Designing a minibinder for a NifU C-terminal domain

How can a binder cover greasy side chains that lie among acidic and basic ones? That is the problem posed by this helical site on the NIF system FeS cluster assembly NifU C-terminal domain-containing protein from Actinomycetota. Every structure and outcome here is computed, and nothing is measured at the bench.

Target sequence: MGAPGDMRSRVENALNKVRPALKADGGDARVVECDEEKGKVSIEMLGACGGCPLSQLDFAYAIESLIRREVPEVRDIVAV

Starting 76-residue binder: SPPSPRELRRYRRANRLNRHILPPATRRMIDAFLRANGMDPDAENDPGGGSPDDDLVALVQLIVAAKRHAAAVAAQ

Each candidate is made from the parent sequence, the best design so far. Residues belong to the binder unless identified as the target's.

Problem: V64, in helix 3, rests against target D25 and F59. What does V64->N do?

Solution: The swap is expected to hurt and is dropped. N64 keeps both neighbours and hydrogen-bonds to the backbone of target A21, while K67 gains hydrogen bonds to target S55. Stripping water from an amide may cost more than these bonds return.

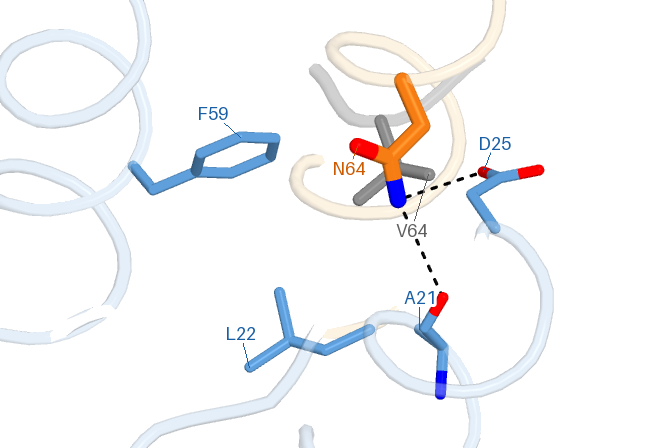
V64->N beside target A21, D25 and F59, with the old side chain gray, the new one orange and target residues blue. In every panel, a dashed line is a polar contact in that particular model; the discussion ignores those that don't recur across predictions.

Problem: Loop residue P23 touches target L57, and K67 in helix 3 touches target F59. How do P23->V and K67->I fare together?

Solution: The candidate ranks lower and is discarded. It has no reliable modelled placement, so contacts cannot explain the result.

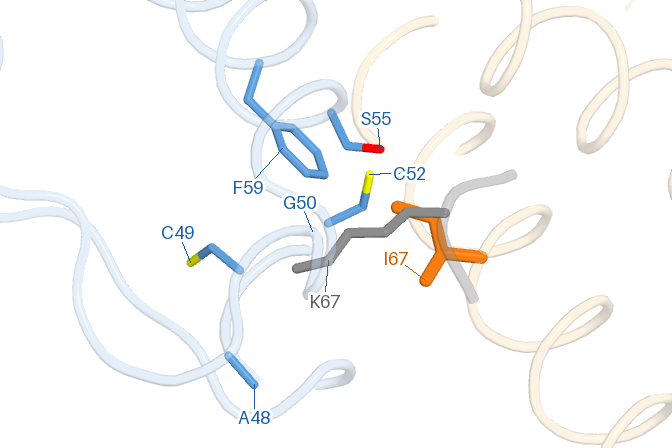
K67->I near target C52, S55 and F59.

Problem: M29 in helix 2 has no stable contact, while L56 in helix 3 lies against target S65, L66 and R69. What follows from M29->R with L56->N?

Solution: Predicted binding is weaker, and the parent sequence stays. R29 forms a salt bridge with target D58, but N56 loses target S65, and P52 loses target R69. A polar amide plausibly covers target L66 less well than leucine, though neither swap is isolated.

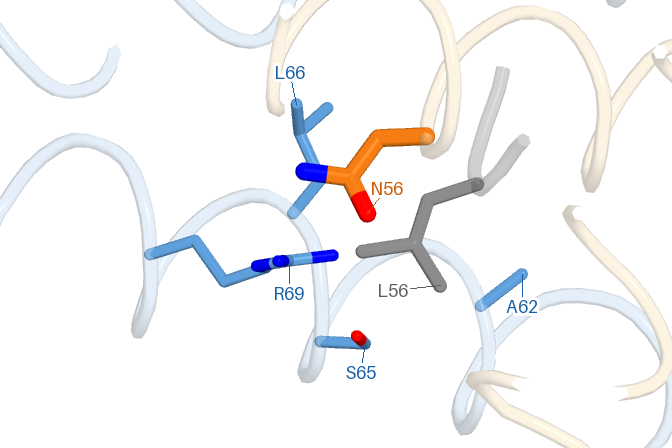
L56->N with target S65, L66 and R69.

Problem: P23 meets target L57, and Q61 in helix 3 grazes target A21. Where do P23->I and Q61->I place the design?

Solution: It scores below the parent sequence, which is retained. I61 settles against target A21, and I23 trades target L57 for target L54 and D58, hydrogen-bonding to the latter through its backbone. Losing proline's rigidity may outweigh these gains.

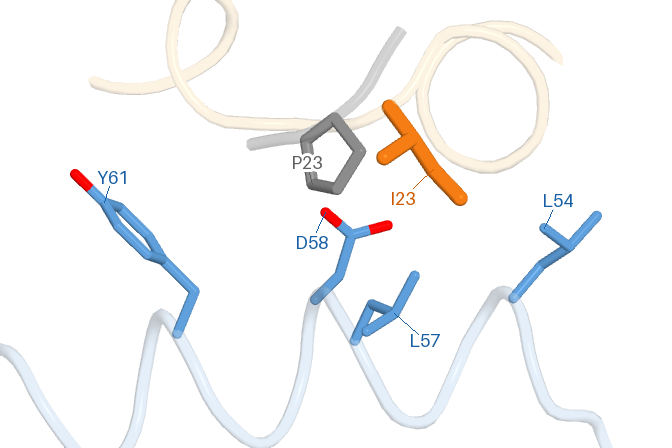
P23->I among target L54, L57 and D58.

Problem: In helix 3, V60 contacts target V18 and F59, while A65 has no regular partner. What comes of V60->F with A65->K?

Solution: The pair is predicted to impair binding and is set aside. F60 additionally reaches target L22, A62 and I63, and K65 pairs with target D25. However, P52, L56 and V57 each lose contact with a target neighbour, suggesting that the bulky ring shifts the helix.

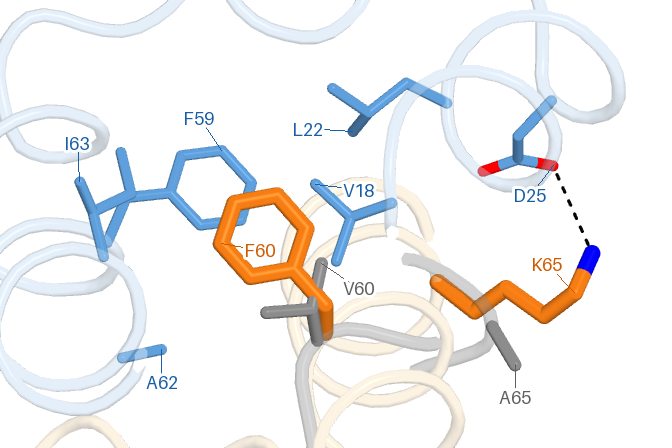
V60->F and A65->K with target V18, L22, D25 and F59.

Problem: I21 in helix 1 only brushes target Y61, A62 and S65, and V60 sits on target V18 and F59. What is the effect of I21->Y with V60->I?

Solution: This candidate ranks higher and becomes the parent sequence. Y21, N18 and L59 all engage target Y61, with N18 adding a hydrogen bond, and I60 extends to target A62 and I63. Either the cluster around the target's tyrosine or the fuller packing could be responsible.

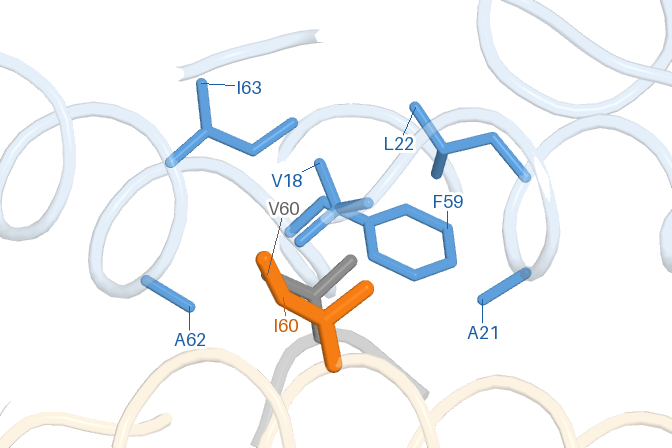
V60->I with target V18, F59, A62 and I63.

Problem: Loop residue L22 skims target D58 and Y61. D53 in helix 3 forms salt bridges with target K17 and R69, touches target L66 and lies near target E70. How do L22->Y and D53->E compare?

Solution: Together they are expected to hurt, so neither is kept. Y22 finds no lasting contact. E53 touches target R69 but loses the salt bridges, probably leaving repulsion from target E70 uncompensated.

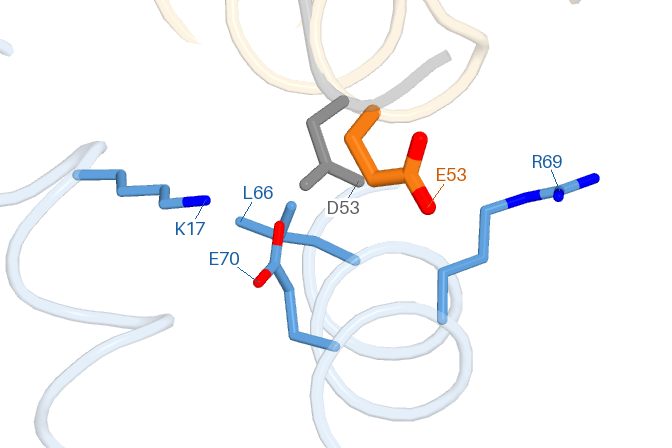
D53->E among target K17, R69 and E70.

Problem: A25 in helix 2 lacks a consistent contact, and V64 now touches target A21, D25 and F59. What happens with A25->L and V64->T?

Solution: The candidate ranks lower and is dropped. L25 remains unengaged. T64 hydrogen-bonds to the backbone of target A21 but leaves target F59. As with asparagine, a polar group seems a poor substitute for nonpolar packing here.

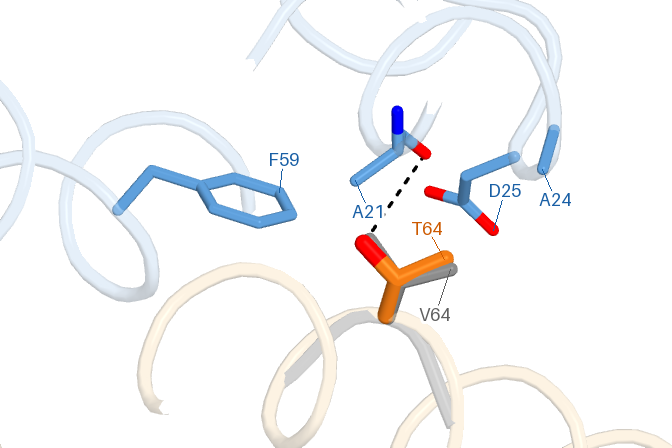
V64->T near target A21, D25 and F59.

Problem: Y21 leans on target Y61, while A25 has no firm partner. What do Y21->K and A25->Y bring?

Solution: Predicted binding is weaker, leaving the parent sequence unchanged. K21 still touches target Y61, and Y25 makes no stable contact. A flexible lysine may match the target's ring less well than another aromatic does.

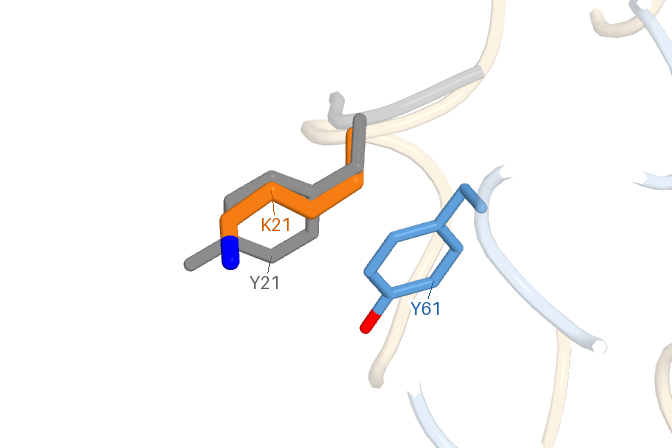
Y21->K beside target Y61.

Problem: D53 pairs with target K17 and R69 near the like charge of target E70, and I60 touches target V18, F59, A62 and I63. What results from D53->R with I60->V?

Solution: The combination is predicted to improve binding, and both swaps carry forward. R53 forms a salt bridge with target E70, despite lying against positive target K17. V60 retreats to target V18 and F59. Relief of the acid-to-acid repulsion is a plausible cause, but the swaps cannot be separated.

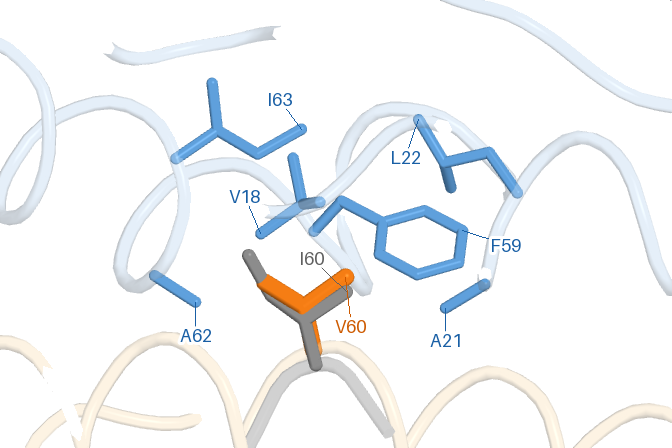
I60->V with target V18, F59, A62 and I63.

Problem: V64 abuts target D25 and F59. How does V64->W rank?

Solution: It ranks far lower and is discarded. No dependable bound arrangement emerges, perhaps because tryptophan is too large for this space.

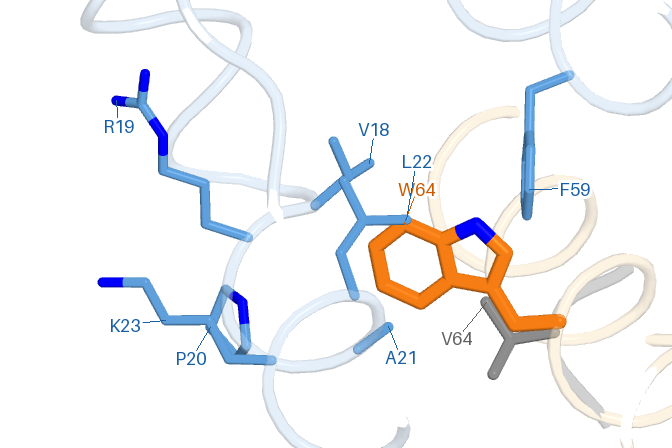
V64->W laid onto the parent sequence's pose, near target A21, L22 and F59.

Problem: T26 in helix 2 touches and hydrogen-bonds to target D58, and L56 covers target S65 and L66. What do T26->K and L56->V do?

Solution: Predicted binding is much weaker, so both are dropped. The binder's placement is too uncertain to read contacts. Losing threonine's hydroxyl, shortening the leucine, or both could be the cause.

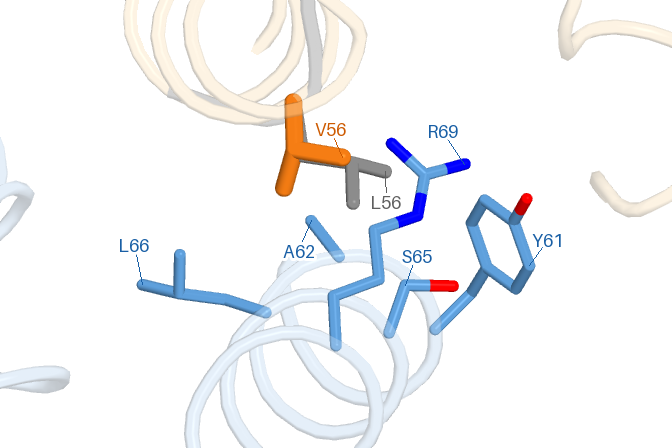
L56->V near target S65, L66 and R69.

Problem: T26 hydrogen-bonds to target D58, while R53 touches target K17 and pairs with target E70. What about T26->H with R53->V?

Solution: The candidate scores below the parent sequence and is not kept. V53 contacts target K17, L66 and E70, and H26 touches target D58 without the hydrogen bond. P23 loses target L57, and K67 exchanges target S55 and F59 for a salt bridge with target D25. The missing polar bonds may account for the decline.

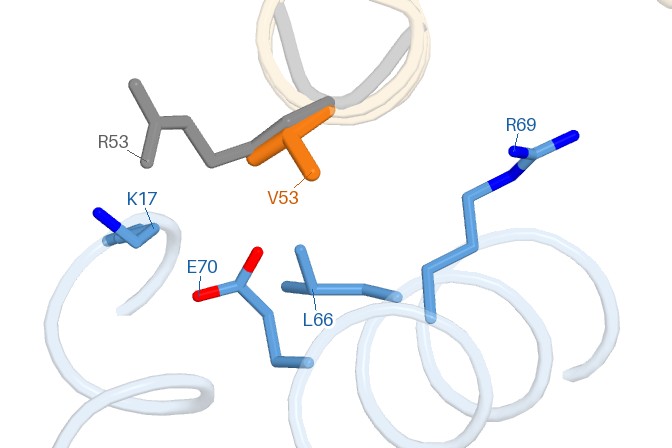
R53->V among target K17, L66 and E70.

Problem: R53 has a salt bridge with target E70 and lies against target K17. What does R53->T do alone?

Solution: The swap is expected to help and enters the parent sequence. T53 keeps both neighbours and hydrogen-bonds to target E70. A neutral hydroxyl probably satisfies the acid without repelling the lysine.

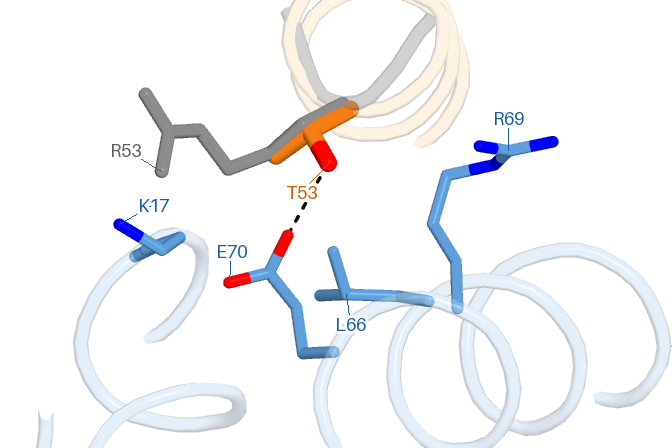
R53->T with target K17 and E70.

Problem: L22 now rests on target Y61. K67 hydrogen-bonds to target S55, forms a salt bridge with target D58 and lies along target F59. How do L22->K and K67->A fare?

Solution: They are predicted to impair binding greatly and are discarded. K22 merely grazes target D58, A67 touches only target L54, and V60 loses target F59. Alanine cannot supply lysine's reach or charge, though the loss of leucine may matter too.

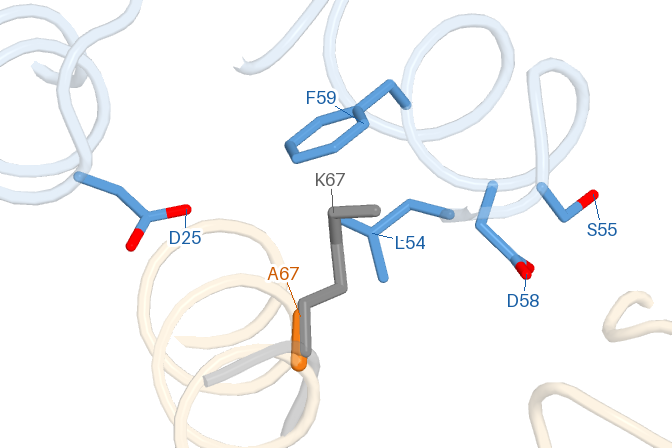
K67->A near target L54, S55, D58 and F59.

Problem: N18 in helix 1 touches and hydrogen-bonds to target Y61. What is the effect of N18->F?

Solution: Predicted binding is about the same, and N18 stays. F18 still contacts target Y61, so ring packing may offset the lost hydrogen bond.

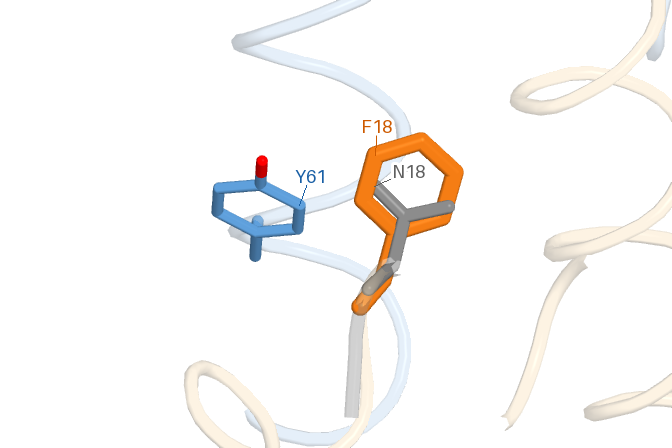
N18->F beside target Y61.

The best design ranks far higher than the start and has a confidently predicted interface. Its net swaps are I21->Y and D53->T, since position 60 returns to valine.

Final sequence: SPPSPRELRRYRRANRLNRHYLPPATRRMIDAFLRANGMDPDAENDPGGGSPTDDLVALVQLIVAAKRHAAAVAAQ

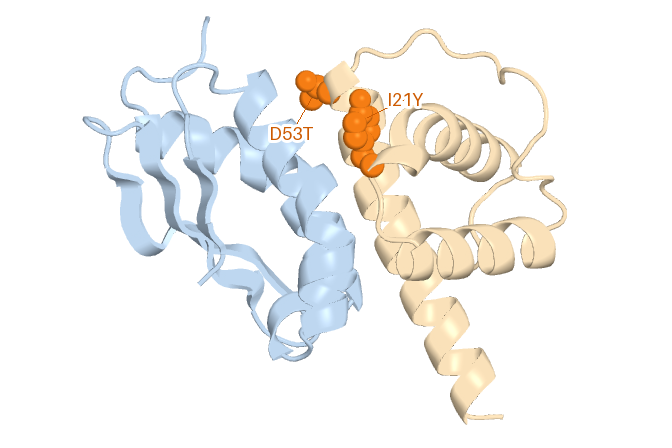
The final complex, with the target pale blue, the binder pale orange and side chains that differ from the start as orange spheres.

The predictions favor a nonpolar face on helix 3, where L56, V57, L59, V60, I63 and V64 cover the patch around target V18, F59, A62 and L66. At one end they favor neutral, polar T53 between target K17 and E70. At the other, they favor long, positive K67 reaching target S55 and D58. T26 also hydrogen-bonds to target D58, P23 meets target L57, and N18, aromatic Y21 and L22 gather around target Y61, with phenylalanine tolerated at position 18.

The clearest things to avoid are polar or very bulky side chains at position 64. Paired swaps suggest, less firmly, avoiding an acid at 53, a large ring at 60, and replacement of P23, T26, L56 or K67. Overall, the predictions favor side chains that fit the space and the local charges over ones that simply add contacts.